# Mutating a nanobody against a Leptospira transporter

The target is a Leptospira transporter, or possibly one domain of it: MNFKLRSFFILFAFSVFVASSIEPKNKTNSPPKVSGYELVSNPSAAFGKTIQISGTVSEILYKGNSIRFLVYFSGKPVALDSDSSSLISNVQVGSYVSVCGFYLKDRELKSNGVPTSMPFILVDSPDCR

The starting nanobody, numbered sequentially along its chain: ELQLVESGGGLVQAGGSLTVSCAASGFQISSYITGWSRQAPGKERELVAYIYRNGSPNYEDTVKGRFTISRDNAKNTLYLQMNSLKPEDTAMYYCARFFRSGSTFQYWGQGTQVTVSG

Structure prediction before any mutation:
């Protein structure tokens, strides 16, 4: 895979996405997103795609200069890790979130104190915008 | 034009240390989540470390405690300091910028080879 720089700037008046391996439509519409339900049922199909996690926070694993928390889909936990100041300040157990990020791999983390392998999402958008 | 240029790779003995660098141009590295991935021969590329926009680092378990990611925003350069190197750390190391889009798109540089003998 050759990753010599491939970058396209969306014109302010109208955004255009052009990528060498994927050719999305030339417009500003949000791209298709993989849900938490799809992620837990078929992780290999979610790799490298934008993941949208919408759900209720079940557990906060830590909070400080970043936040890590869990949301469940079909009884399976998904971990989200973020540097968003709004998430760090506002998220608590029971909060509803709708965040976007990248699925890069599974990690072993504790879910209710039990070591559990789960999808790990690097959040880059706390509001999916 | 956006560019990521890795450098600093080389041959090092097991237990040794090496720092690789990534000079970025065309964007400010502090505005994106950036990191390092690696690919050993016959293996899939794996993320080893990343740094959040606020400077907070994160590491894969296999490198935690041995590797340190950092950046110099004034030089627009990302670093990976690798200590206690093992033969299994032998790989091409790639600098990456993460950017969410409709096509799950990441920028990678050309890579810098790190070879750990011994």
């Amino acid at each position: 895979m050759n990753f010599k720089l491939r970058s396209f700037f969306i014109l302010f008046a109208f955004s255009v996405f052009v990528a060498s391996s994927i050719e999305p439509k030339n417009k500003t519409n949000s791209p298709p997103k993989v849900s938490g339900y799809e992620l837990v049922s078929n992780p290999s199909a979610a790799f490298g795609k934008t993941i949208q996690i919408s759900g209720t926070v079940s557990e906060i694993l830590y909070k400080g200069n970043s936040i890590r928390f869990l949301v469940y889909f079909s009884g399976k936990p998904v971990a989200l890790d973020s540097d968003s100041s709004s998430l760090i300040s506002n998220v608590q157990v029971g909060s509803y979130v709708s965040v976007c990020g990248f699925y890069l791999k599974d990690r072993e983390l504790k879910s209710n104190g039990v070591p559990t392998s789960m999808p790990f999402i690097l959040v880059d958008s706390p509001d999916c915008r | 034009e956006l560019q990521l240029v890795e450098s600093g790779g080389g041959l090092v003995q097991a237990g040794g240390s090496l720092t690789v660098s990534c000079a970025a141009s065309g964007f400010q590295i502090s505005s994106y989540i950036t990191g390092w991935s690696r690919q050993a021969p016959g293996k899939e590329r794996e993320l080893v470390a990343y740094i959040y926009r606020n400077g907070s680092p994160n590491y894969e378990d296999t490198v935690k405690g041995r590797f340190t990611i950092s950046r110099d925003n004034a030089k627009n350069t990302l670093y990976l300091q690798m200590n206690s190197l093992k033969p299994e750390d032998t790989a091409m190391y790639y600098c990456a910028r993460f950017f969410r889009s409709g096509s799950t798109f990441q920028y990678w540089g050309q890579g810098t080879q790190v070879t750990v003998s011994g």

All structures and binding outcomes here are computed predictions, and none has been measured.

## S101→V

S101→V would impair predicted recognition of the target. True?

Not true; it stays about steady. Valine loses this CDR3 position's backbone hydrogen bond to target T50 and finds no lasting partner as the pose shifts. That bond appears dispensable, and the starting design remains the parent.

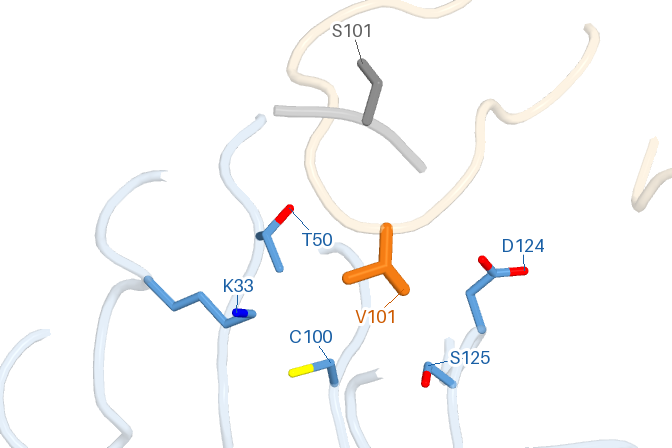
S101→V near target T50 and D124, with the old binder laid onto the new pose (old side chain gray, new orange, target blue). Each close-up shows one of several predicted models, with close polar atoms joined by dashes; the text follows the consensus of the predictions, so the two can differ.

## Y52→F/F99→D

Does Y52→F/F99→D hurt predicted binding?

No, it helps, and both mutations are kept. In CDR2, F52 gives up tyrosine's hydrogen bonds to the backbone of target D81 and S82, but still lies against D81, S82, D83 and L122, and adds S66. In CDR3, F99 only grazed target F102, and D99 has no stable contact. The hydroxyl seems unnecessary, though neither mutation can be credited alone.

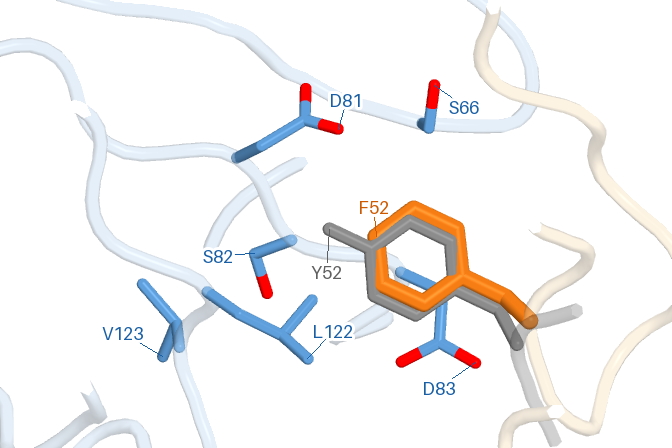
Y52→F among target S66, D81, S82, D83 and L122.

## F52→I

Is F52→I a gain, a loss or neutral for predicted binding?

A large loss, so the parent stays. The variant has no reliable pose to interpret. Branched isoleucine may be unable to cover the patch around target D81 and L122 as a flat ring does.

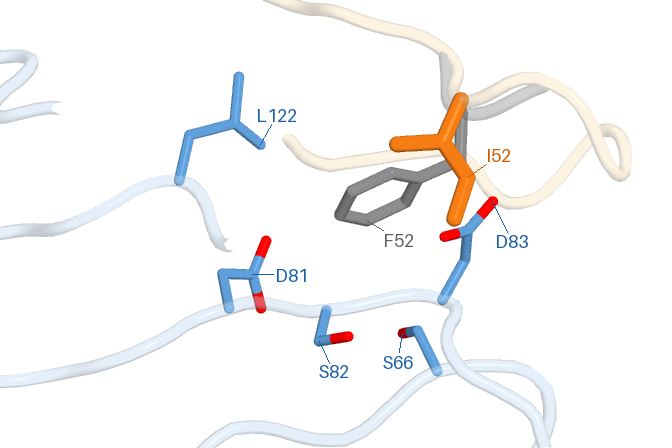
F52→I laid onto the parent's pose, near target D81, D83 and L122.

## S101→R/Q106→I

Would S101→R/Q106→I be a gain or a loss for modelled binding?

A gain, giving a new parent. Both CDR3 positions lacked steady partners. In a shifted pose, R101 rests against target R129 and hydrogen-bonds to its backbone, while I106 makes a hydrophobic contact with target F3. Either could account for the improvement.

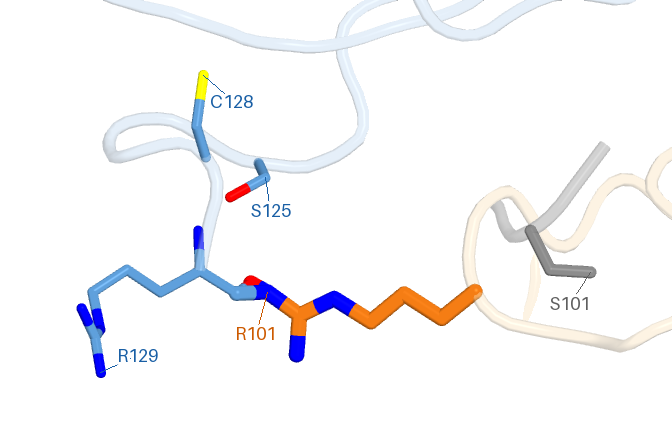
S101→R near target C128 and R129, with the old binder laid onto the new pose.

## R100→Y

The R100→Y variant and its parent are expected to bind about equally. True or false?

False; the variant is predicted to bind better and becomes the parent. Tyrosine forfeits arginine's salt bridge to target D124 but keeps the packing against T50, C100, F102 and D124. It also reaches target S125 and C128, and its backbone hydrogen-bonds to D124. Broad ring packing seems worth more here than charge pairing.

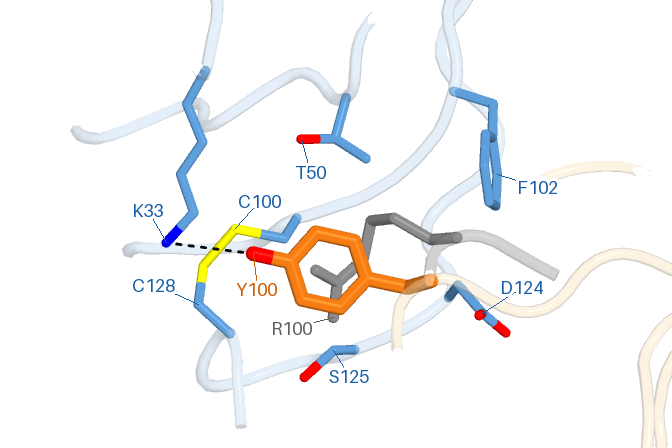
R100→Y among target T50, C100, F102, D124 and C128.

## F52→I with Y100 present

If F52→I were made in this parent, would predicted binding suffer?

Yes, greatly, so F52 stays. Phenylalanine spans the target from S66 to L122, whereas isoleucine touches only D83. The pose shifts and binder D61 loses its salt bridge to target R107, suggesting that the ring helps seat the whole interface.

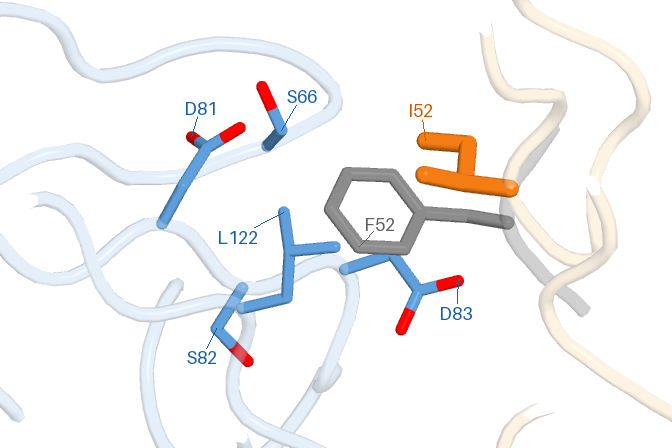
F52→I beside target S66, D81, D83 and L122.

## Y50→H/F105→G

Y50→H/F105→G would weaken modelled recognition. Is that true?

No, it holds about level, and the parent stays. Binder Y50 hydrogen-bonds to target D81 and contacts L104, F120 and L122; histidine retains only L122. Glycine removes the ring that lay against target P31, T50 and F102. A few contacts form elsewhere, but they do not clearly explain why these losses cost so little.

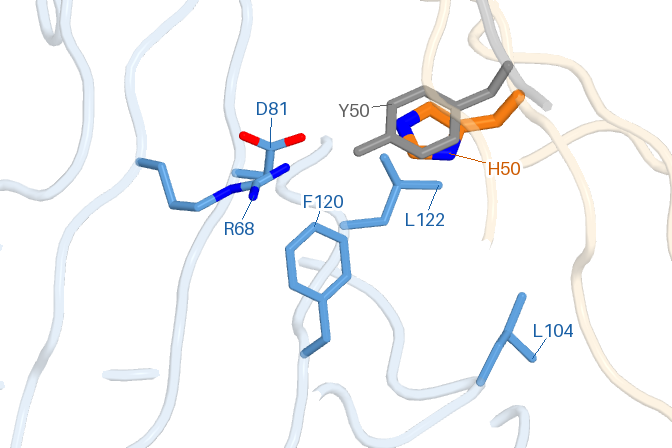
Y50→H near target D81, L104, F120 and L122.

## S56→R

Does S56→R hurt computed binding?

Yes, and it is dropped. Serine only brushes target N65, while arginine hydrogen-bonds to it and reaches Y62. However, binder R53 and D61 lose their salt bridges to target D83 and R107. The larger side chain may win local contacts at its neighbours' expense.

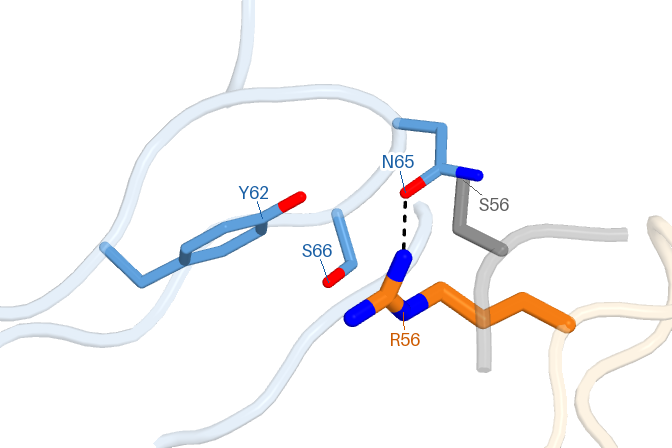
S56→R beside target Y62, N65 and S66.

## Y50→M

Does Y50→M count as a gain, a loss or neutral for predicted binding?

A loss, so Y50 stays. Methionine keeps target L104 and L122 but loses F120 and the hydrogen bond to D81. Histidine lost those too, without net harm alongside F105→G, so an aromatic ring may matter more than that bond.

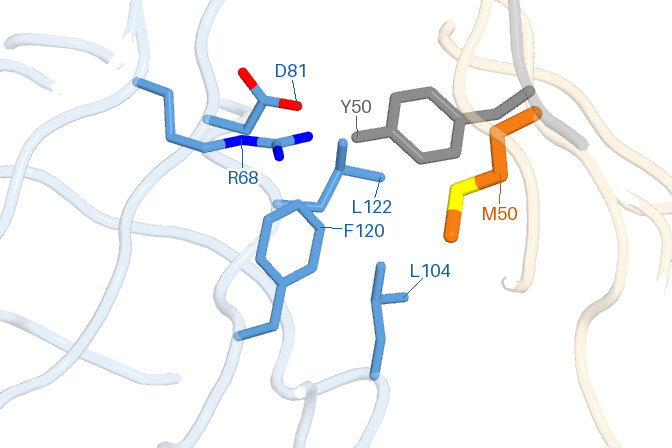
Y50→M near target D81, L104, F120 and L122.

## N58→G

Would N58→G be a gain or a loss for expected binding?

A gain, and it is carried forward. Glycine gives up a hydrogen bond to target D81 and makes no steady contact itself. Elsewhere, binder I33, N54 and F98 gain packing against target D124, D83 and L104, respectively, although salt bridges to target D83 and K105 disappear. Removing the side chain may let CDR2 settle more comfortably.

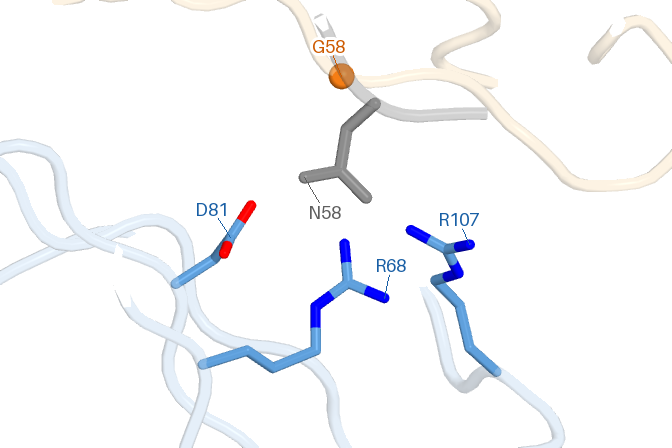
N58→G near target R68, D81 and R107.

## T104→P

T104→P leaves predicted binding about equal to the parent's. True or false?

True, and the parent is retained. Neither threonine nor proline engages the target steadily, which probably explains the tolerance, even though binder I33 and F52 lose touch with target L122.

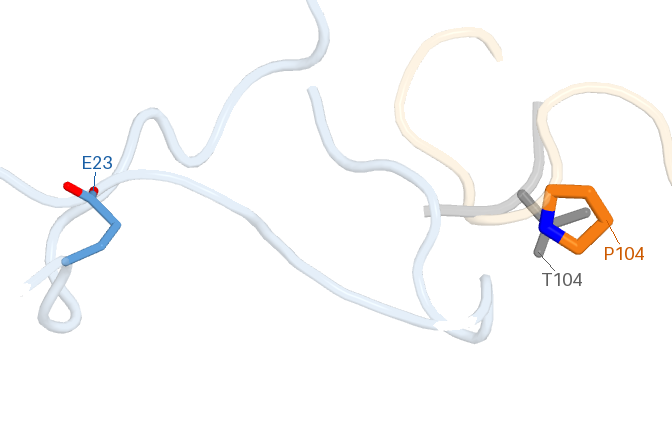
T104→P with target E23.

## S56→L/F105→Q

If S56→L/F105→Q were made, would modelled binding suffer?

Yes, and neither mutation is kept. Leucine touches target N65 but loses serine's hydrogen bond to its backbone. Glutamine keeps target F102 but trades ring packing against P31 and T50 for a hydrogen bond to T50. Since arginine at binder position 56 also hurt, bulk there is a plausible but unproven cause.

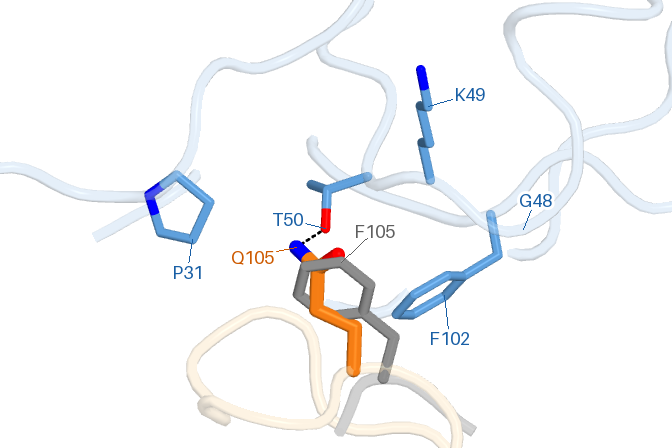
F105→Q near target P31, T50 and F102.

## F52→M/Y100→F

F52→M/Y100→F would impair predicted recognition. True?

True, so the parent stands. Methionine holds target D81, S82 and D83 but misses S66 and L122. F100 preserves tyrosine's packing but lacks the hydroxyl, losing the parent's hydrogen bonds to the backbone of target C128 and R129. Either change could be responsible.

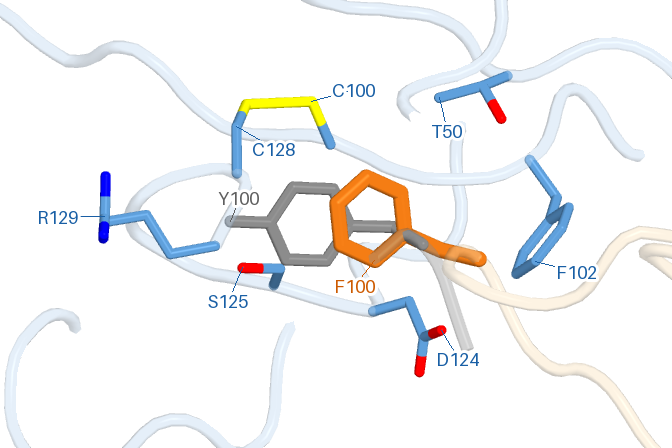
Y100→F among target T50, D124, C128 and R129.

## Y50→I/T104→D

Does Y50→I/T104→D hurt predicted binding?

Yes, severely, and the pair is dropped. Isoleucine loses the hydrogen bond to target D81 and the contact with F120, scarcely reaching L122 as the pose moves. Binder position 104 still has no steady partner, so the missing ring is the likelier cause, though the added charge could contribute.

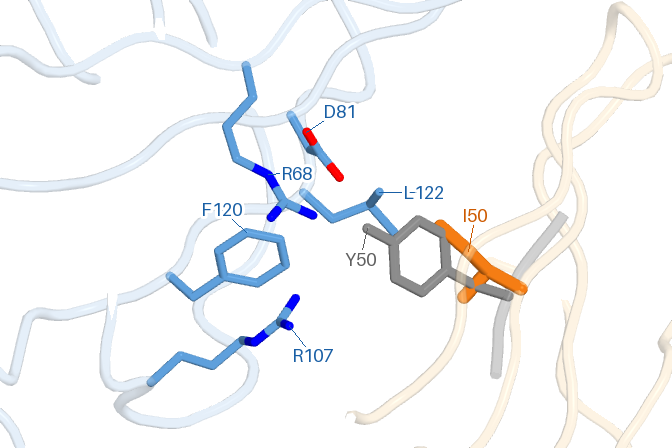
Y50→I near target D81, F120 and L122.

## D99→P/F105→W

Is D99→P/F105→W a gain, a loss or neutral for computed binding?

A large loss, leaving the parent in place. Proline removes a negative charge near target D124 and touches F102. Tryptophan, however, leaves phenylalanine's site at target P31, T50 and F102 for K4 and R6, while binder Y100 loses target T50 and C100. A constrained backbone, a larger ring or both may distort CDR3.

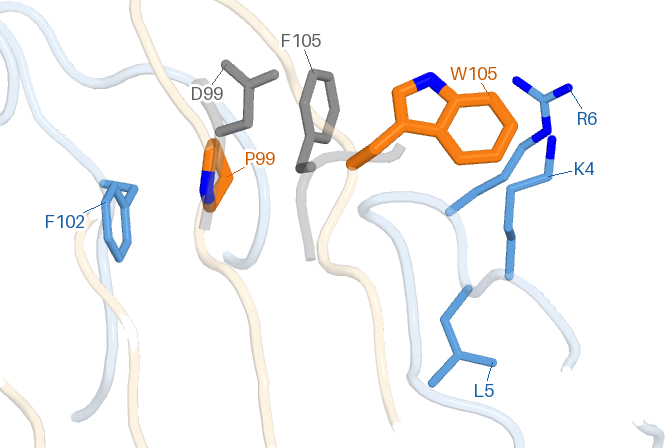
D99→P/F105→W near target K4, R6 and F102, with the old binder laid onto the new pose.

## F98→I/S103→E

Would F98→I/S103→E be a gain or a loss for predicted binding?

A loss, so neither is adopted. Isoleucine keeps target F102 but no longer reaches L104, and glutamate loses serine's contact with target K25. Reduced hydrophobic coverage may matter, but the pose also shifts and the two effects cannot be separated.

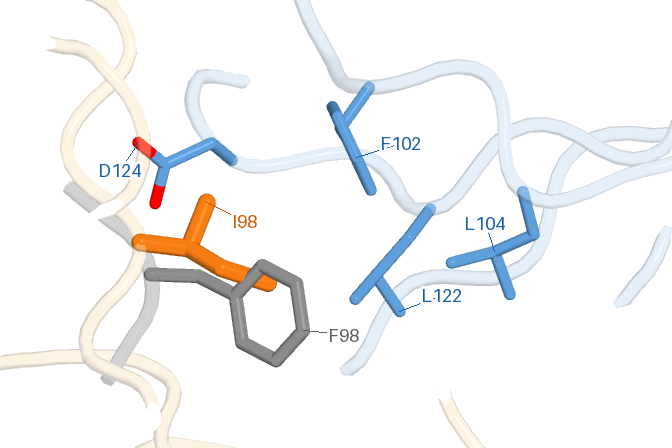
F98→I near target F102, L104 and L122.

## Y50→D/Y59→W

The Y50→D/Y59→W variant and the parent are expected to bind about equally. True or false?

False; predicted binding is far worse, and the parent stays. W59 preserves the backbone hydrogen bond to target R107. D50 keeps target L122 but loses F120 and the bond to D81. A carboxylate probably suits neither that acidic neighbour nor the hydrophobic patch, although tryptophan may share the blame.

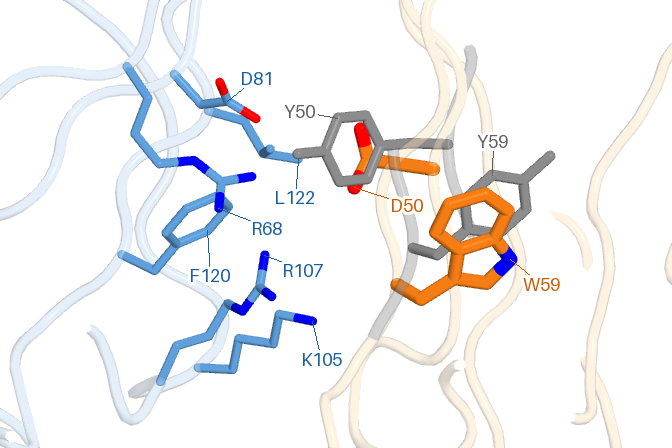
Y50→D/Y59→W near target D81, R107, F120 and L122.

## Y52→F/N58→G/F99→D/R100→Y/S101→R/Q106→I

The best design carries these mutations. Its interface is confidently modelled, and it is predicted to bind far better than the start.

Its sequence: ELQLVESGGGLVQAGGSLTVSCAASGFQISSYITGWSRQAPGKERELVAYIFRNGSPGYEDTVKGRFTISRDNAKNTLYLQMNSLKPEDTAMYYCARFDYRGSTFIYWGQGTQVTVSG

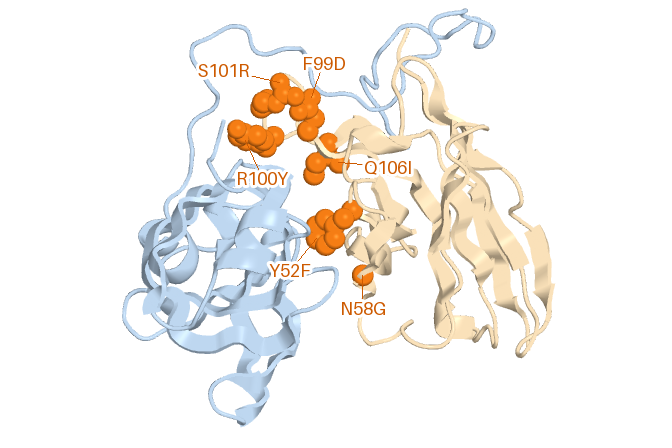
The final complex, with the target pale blue, the binder pale orange and mutated side chains as orange spheres.

The predictions favor aromatic rings at the heart of this interface. In CDR2, F52 covers target S66, D81 to D83 and L122, while Y50 meets target D81, F120 and L122. In CDR3, Y100 spreads over target T50, C100, F102 and D124 and hydrogen-bonds to the backbone of C128 and R129. Binder F98 and F105 add packing against target F102, though they change only in paired steps, and one of those tolerates losing F105.

Around the rings, the predictions favor small residues: glycine at binder position 58 and serine at 56. Binder D99, R101 and I106 arrive in favorable pairs, so their individual value is uncertain. The changes to avoid are non-aromatic side chains at binder positions 50 and 52, bulk at 56, and proline at 99 combined with tryptophan at 105.